# Designing a minibinder against an ArsR family regulator

The target is a DNA-binding transcriptional regulator of the ArsR family, from Actinomycetes.

Target sequence: MADLQEVLRAVADPARRRVLELLRSGGASAGELSRATGLSPSALSYHLVKLKEAGLVREDKQGRFVFYHLNLTVLEDAAVWFAGFAGRGGDGHE

Starting binder sequence: MRRLLDAFEPVEVYEEDGDVVLLAFRLNPTEAALRSPSGEPLLRRDERGRYHLPVHFDAEGELTREEIERDFRGMVEFFARVYEELARR

Here is the predicted structure of the unmutated complex.
Amino acid sequence: MADLQEVLRAVADPARRRVLELLRSGGASAGELSRATGLSPSALSYHLVKLKEAGLVREDKQGRFVFYHLNLTVLEDAAVWFAGFAGRGGDGHE
Amino acid sequence: MRRLLDAFEPVEVYEEDGDVVLLAFRLNPTEAALRSPSGEPLLRRDERGRYHLPVHFDAEGELTREEIERDFRGMVEFFARVYEELARR
């Protein structure tokens, strides 16, 4: 199960953020991600492992091809948690 | 989301066991925000009442403090954009 600390660790890296931004438009192959980010295939592979371990991406195998898709639930849950620090209207919880 | 970014300043950076980064915030979050969605405590409170959110960087050594701060702000901005799109849809 994805842990918020693992999600934050994965997203803190700017290269992984670039991968996530690309996947927000839809699934992509490793080749597409490598070309779009400029990352070498080996560097991209390392980052995709970290993103998978955090639960932020999933593999979708279609025959001999592998596509990566964003796990929106994990990403959006973290974003909602962060939004809580901007305060709620009123602020006077206590 | 300018208010969200302001909530995380000033930022303090520490190095611990390599890549550990501790951040100090001028926040007064609810008790729910002090823990992850699974209930694990994520924030530490310092003696001034500020909350620290530790973020671990995978860097193998040589990030400067300025680079760590930039990467953290980039992460916050990324999540702010995700939240803004969620709220619009």

All structures and mutational effects described here come from computation, and none has been measured experimentally.

## The second helix and its supporting contacts

The first step mutates binder Pro54 to Arg and Phe79 to Asn, and the predicted effect is strongly negative. In the starting design, Phe79 on the second helix sits among target Leu8, Val11, Leu75, Ala78, Ala79 and Phe82, while the backbone of Pro54 on the fourth strand hydrogen bonds to target Gln5. The variant cannot be placed reliably on the target. A polar amide probably suits that hydrophobic pocket poorly, although either mutation could be responsible.

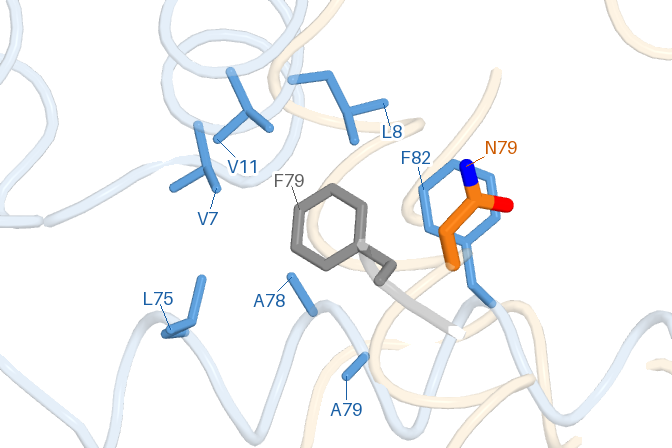
Phe79 to Asn, overlaid on the earlier pose near target Leu8, Val11 and Phe82, with the old side chain gray, the new one orange and target residues blue. Each close-up shows one of several predicted models, with close polar atoms joined by dashes; the description keeps to bonds found in a majority of the models.

Mutating Ala7 to Gly and Phe79 to Tyr gives a poorer predicted binder than the starting design. Tyrosine keeps the pocket contacts and adds a hydrogen bond to the backbone of target Val7, which may not repay the cost of burying a hydroxyl. Meanwhile, loop position 7 nearly loses touch with target Phe85, and binder Ser36 and Pro37 leave target Leu4.

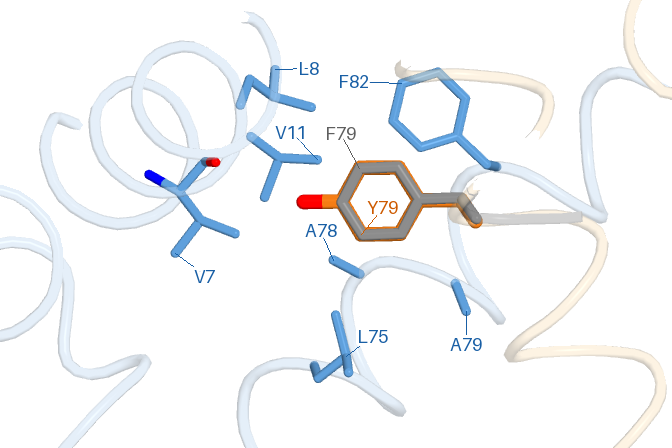
Phe79 to Tyr, with target Val7, Leu8, Val11 and Phe82.

With Ser36 to Met, Phe78 to Lys and Arg81 to His, the design is predicted to bind far worse. Originally, loop residue Ser36 touches target Leu4. On the second helix, Phe78 lies against target Val11, Arg17, Leu20, Glu21 and Leu75, and Arg81 forms a salt bridge with that glutamate. No dependable pose emerges, plausibly because a charge replaces a well-packed ring while the salt bridge loses its arginine.

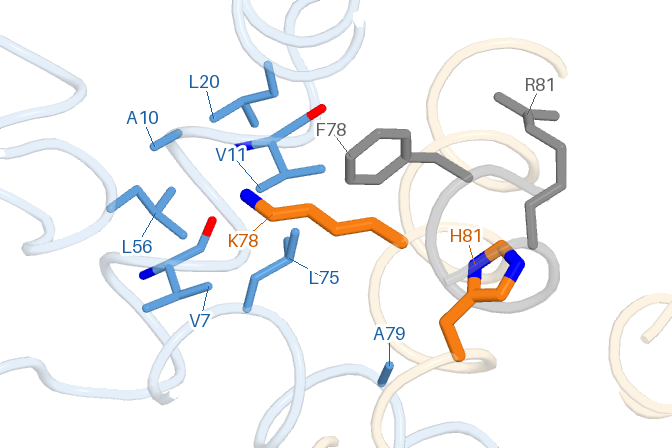
Phe78 to Lys and Arg81 to His, overlaid on the earlier pose near target Val11, Leu20 and Leu75.

The next step combines Ser36 to Glu, Leu53 to Tyr and Phe78 to Asn, with a negative predicted effect. The binder shifts: position 53 on the fourth strand trades target Trp81 and Phe82 for Ala12, Glu36 only grazes target Phe85, and Asn78 scarcely reaches target Arg17. Losing hydrophobic packing at separate sites is a likely cause.

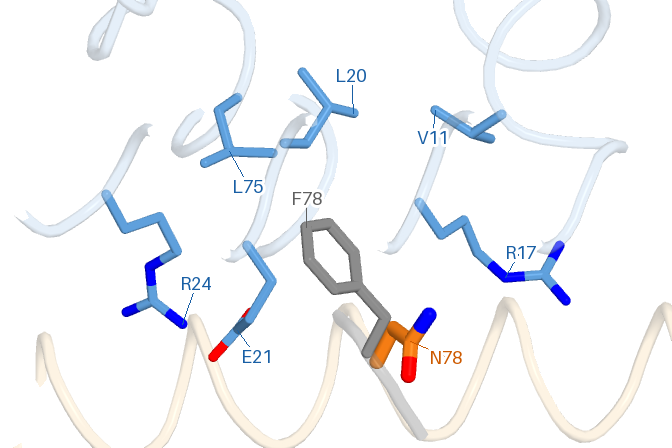
Phe78 to Asn, with target Val11, Arg17, Leu20 and Leu75.

A variant carrying Ala33 to Gly, Phe79 to Tyr and Glu85 to Asp is predicted to bind worse, so the starting design remains the best so far. Position 33 on the first helix loses target Phe85, whereas the shorter Asp85 preserves the salt bridge to target Arg24. Tyr79 again bonds to target Val7, but both of its appearances accompany a new glycine, leaving its own effect uncertain.

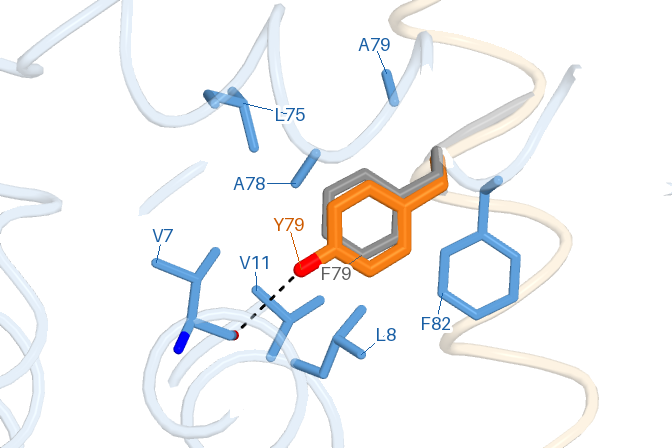
Phe79 to Tyr, with target Val7, Leu75, Ala78 and Ala79.

## The strands and the adjoining helix face

Mutating Arg26 to Val, Ser36 to Arg and His56 to Trp yields a better predicted binder, and all three mutations are carried forward. Val26 on the second strand reaches target Phe85, where arginine made no lasting contact. Trp56 on the fourth strand rests against target Gln5 and Arg9, which histidine only brushed. Arg36 touches target Leu4 and Trp81 lightly, and binder Glu60 gains target Tyr46. Added packing from the strands may explain the gain, though no mutation is tested alone.

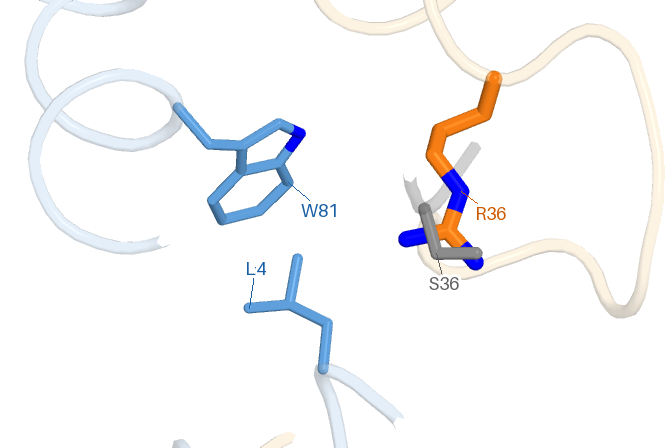
Ser36 to Arg, with the old binder overlaid on the new pose near target Leu4 and Trp81.

Against this new best design so far, Leu53 to Ser with Met75 to Trp has a strongly negative predicted effect. The small, polar serine gives up leucine's packing against target Leu8, Trp81 and Phe82. Trp75 on the second helix retains methionine's partners, target Leu8, Val11, Ala12 and Phe82, and adds a hydrogen bond, yet binder Leu42 and Pro54 lose target Gln5. Both a cavity and excess bulk could contribute.

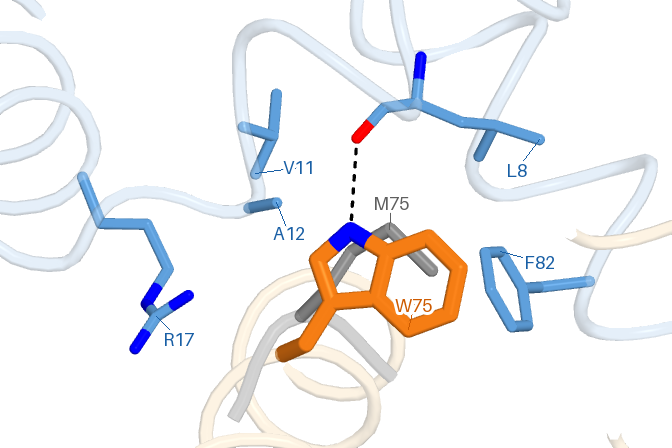
Met75 to Trp, with target Leu8, Val11, Ala12 and Phe82.

Pairing Glu60 to Gln with Phe78 to Ile produces a poorer predicted binder. Loop position 60 loses its hydrogen bond and packing with target Tyr46, perhaps because an amide is a weaker acceptor than a carboxylate. Ile78 touches target Arg17 and Glu21 but misses Val11, Leu20 and Leu75, suggesting that this site needs reach as well as hydrophobicity.

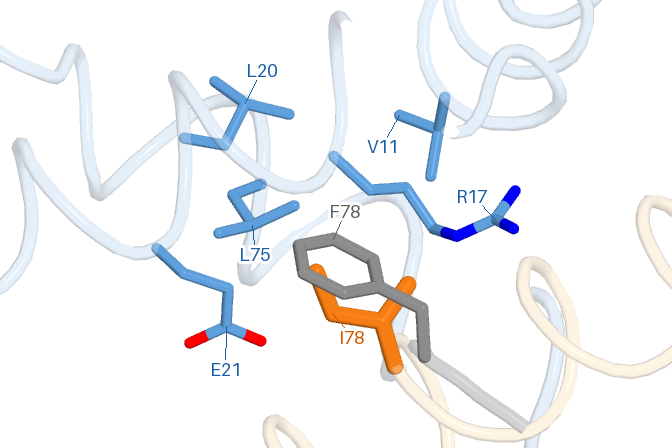
Phe78 to Ile, with target Val11, Arg17, Leu20, Glu21 and Leu75.

Together, Asp19 to Glu, Val76 to Ile and Val82 to Ile leave predicted binding about the same and are not kept. Either acid at position 19, on the second strand, pairs with target Arg9. On the second helix, Ile76 packs more fully against target Phe82 and Ile82 adds target Arg24, without evident net benefit.

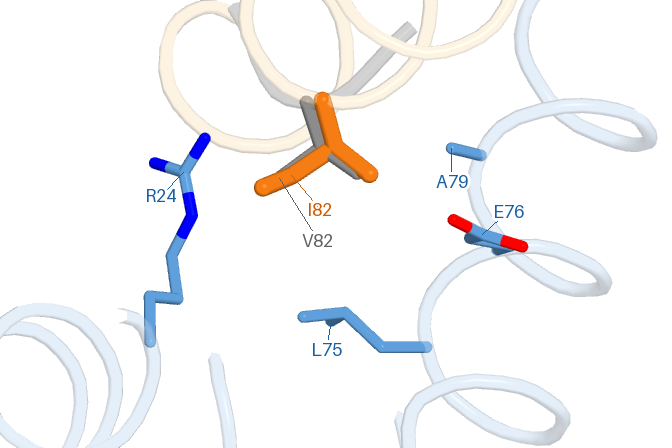
Val82 to Ile, with target Arg24, Leu75, Glu76 and Ala79.

## The loops and the hydrophobic contacts they flank

For Pro41 to Gly with Leu42 to Val, the predicted effect is positive, and this becomes the best design so far. Loop position 41 has no persistent target contact in either form. Val42 keeps leucine's packing against target Leu4, Gln5 and Trp81, and its backbone now hydrogen bonds to Gln5. Elsewhere, binder Met1 meets target Ala86, and Arg2 bonds to the backbone of target Phe85 and Ala86. A more flexible, less bulky loop may let the binder settle more closely.

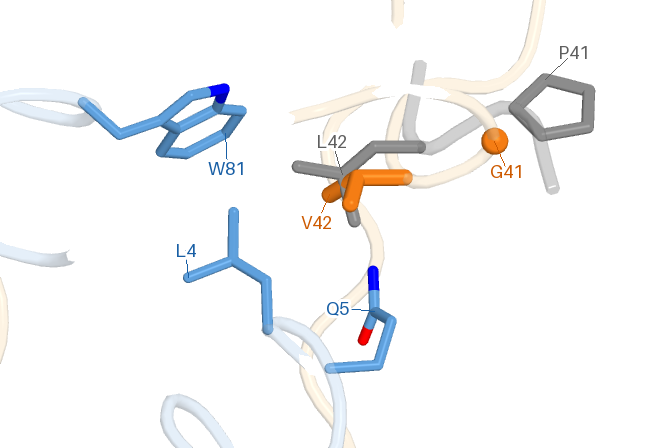
Leu42 to Val and Pro41 to Gly, with target Leu4, Gln5 and Trp81.

Adding Asp58 to Tyr and Val82 to Phe gives a design predicted to bind worse. Loop residue Asp58 forms salt bridges with target Arg9 and Arg16, which neutral tyrosine replaces with packing alone. The ring at binder position 82 keeps target Leu75, Glu76 and Ala79 and adds Arg24 and Leu72, but the new contacts of binder Met1 and Arg2 disappear. The extra surface apparently fails to offset the lost polar interactions.

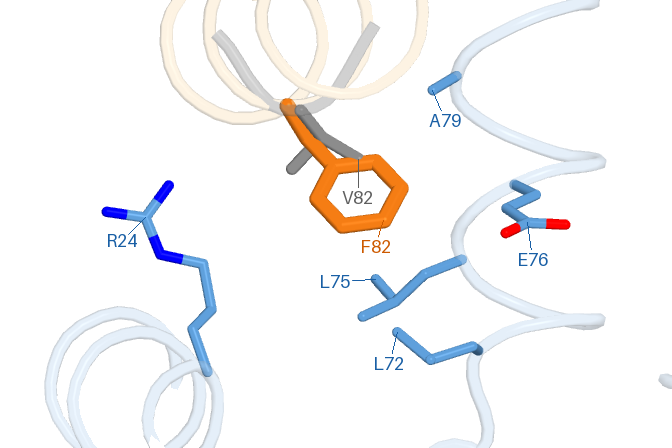
Val82 to Phe, with target Arg24, Leu72, Leu75 and Glu76.

Phe57 to Asn together with Phe78 to Met makes a much poorer predicted binder. Position 57 on the fourth strand lets go of target Ala12, while Met78 keeps most of the ring's partners but loses target Val11. Binder Arg2 also loses its bonds to target Phe85 and Ala86. Uncovering adjacent nonpolar target residues may be costly, though the mutations' shares cannot be separated.

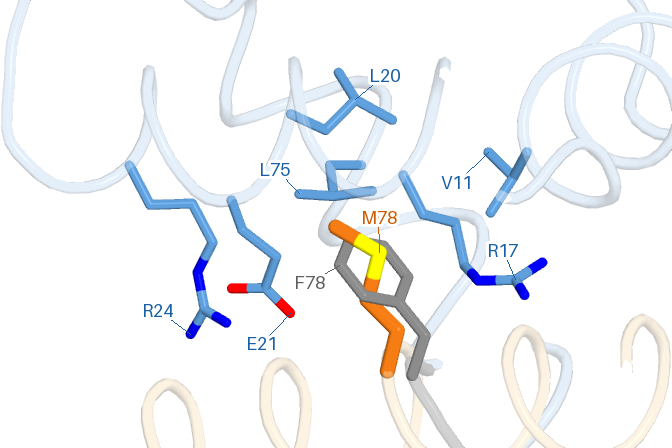
Phe78 to Met, with target Val11, Arg17, Leu20 and Leu75.

## The edges of the interface

The predicted effect of Leu23 to Arg, Glu31 to Arg and Asp71 to Asn is negative. Positions 23 and 31 make no stable target contact before or after. Asn71 on the second helix, like aspartate, touches target Pro14 and bonds through its backbone to target Arg17. Binder Arg2 and Leu4 lose some contacts, but those at the mutated sites do not explain the result.

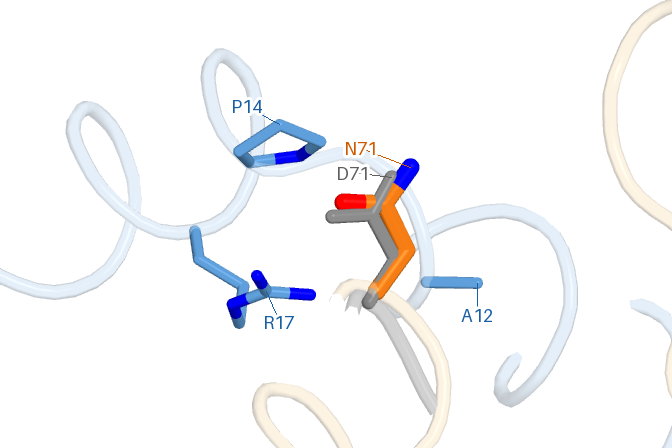
Asp71 to Asn, with target Ala12, Pro14 and Arg17.

With Phe8 to Asn and Glu60 to Gln, the design is predicted to bind far worse. Phe8 on the first strand packs against target Phe82 and Phe85, and asparagine holds neither. Gln60 again loses target Tyr46, and binder Met1 and Arg2 release target Ala86. Disrupting the aromatic cluster plausibly loosens the binder's N-terminus, compounding the loss at position 60.

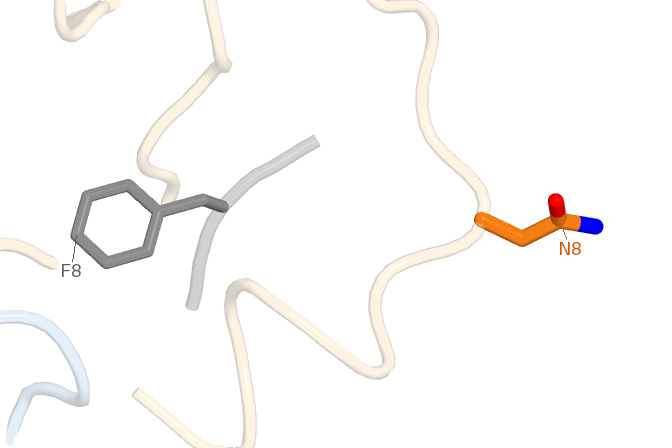
Phe8 to Asn, with the old binder overlaid on the new pose and no target residue near enough to draw.

Mutating Arg36 to Ser and Asp71 to Arg has an essentially neutral predicted effect, and neither is retained. In the best design so far, Arg36 hydrogen bonds to the backbone of target Val80 and Trp81, whereas serine merely skims Trp81. Arg71 preserves the contacts with target Pro14 and Arg17 despite the reversed charge, probably because the hydrogen bond uses its backbone.

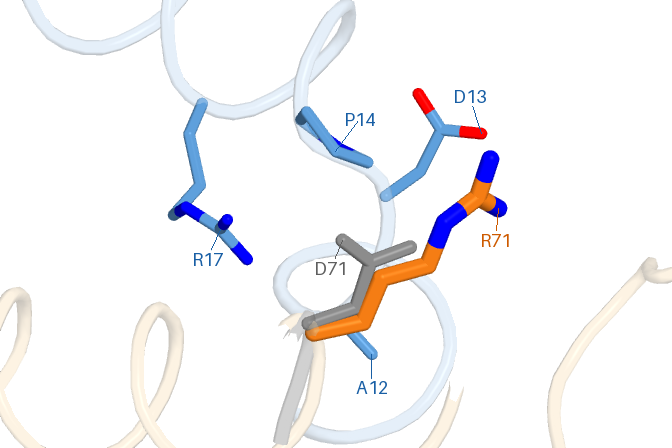
Asp71 to Arg, with target Asp13, Pro14 and Arg17.

Asn28 to Asp with Asp71 to Glu leaves predicted binding largely unchanged, and the pair is not adopted. Loop position 28 keeps its backbone hydrogen bond with target Gly89 and adds packing there. Glu71 gains a salt bridge to target Arg17, which may be worth little if exposed to water.

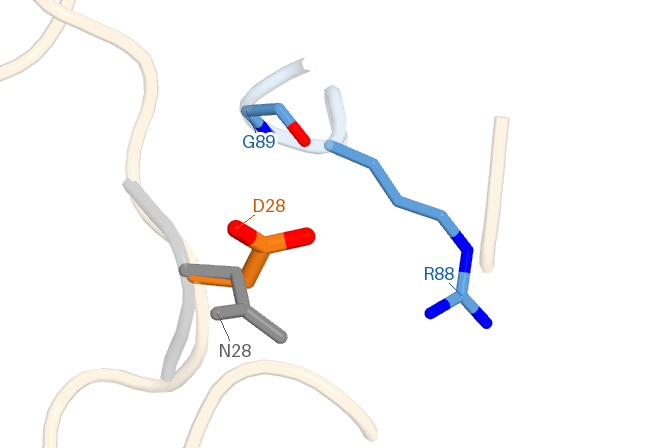
Asn28 to Asp, with target Arg88 and Gly89.

## The interface as a whole

The best design overall carries Arg26 to Val, Ser36 to Arg, Pro41 to Gly, Leu42 to Val and His56 to Trp, and is predicted to bind far better than the starting design.

Its sequence is: MRRLLDAFEPVEVYEEDGDVVLLAFVLNPTEAALRRPSGEGVLRRDERGRYHLPVWFDAEGELTREEIERDFRGMVEFFARVYEELARR

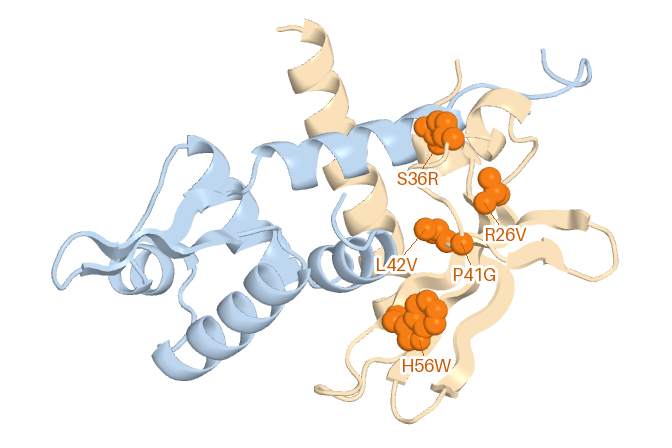
The final complex, with the target pale blue, the binder pale orange and side chains that differ from the start as orange spheres.

The predictions favor a broad hydrophobic face, with phenylalanine at binder positions 8, 57, 78 and 79, supported by Leu53 and Met75. These cover target Leu8, Val11, Ala12, Leu20, Leu75, Trp81, Phe82 and Phe85. Around them, the favored combinations are binder Val26, Arg36 and Trp56, which together extend the packing, and a flexible Gly41 beside a compact Val42. Acidic side chains appear to suit binder position 58, facing target Arg9 and Arg16, and position 60, facing target Tyr46, while position 71 seems to tolerate either charge.

Because every step combines mutations, these preferences remain inferences. The predictions argue against polar or smaller replacements in the hydrophobic face, glycine in place of the binder alanines beside target Phe85, and added bulk that comes at the expense of existing salt bridges and backbone hydrogen bonds.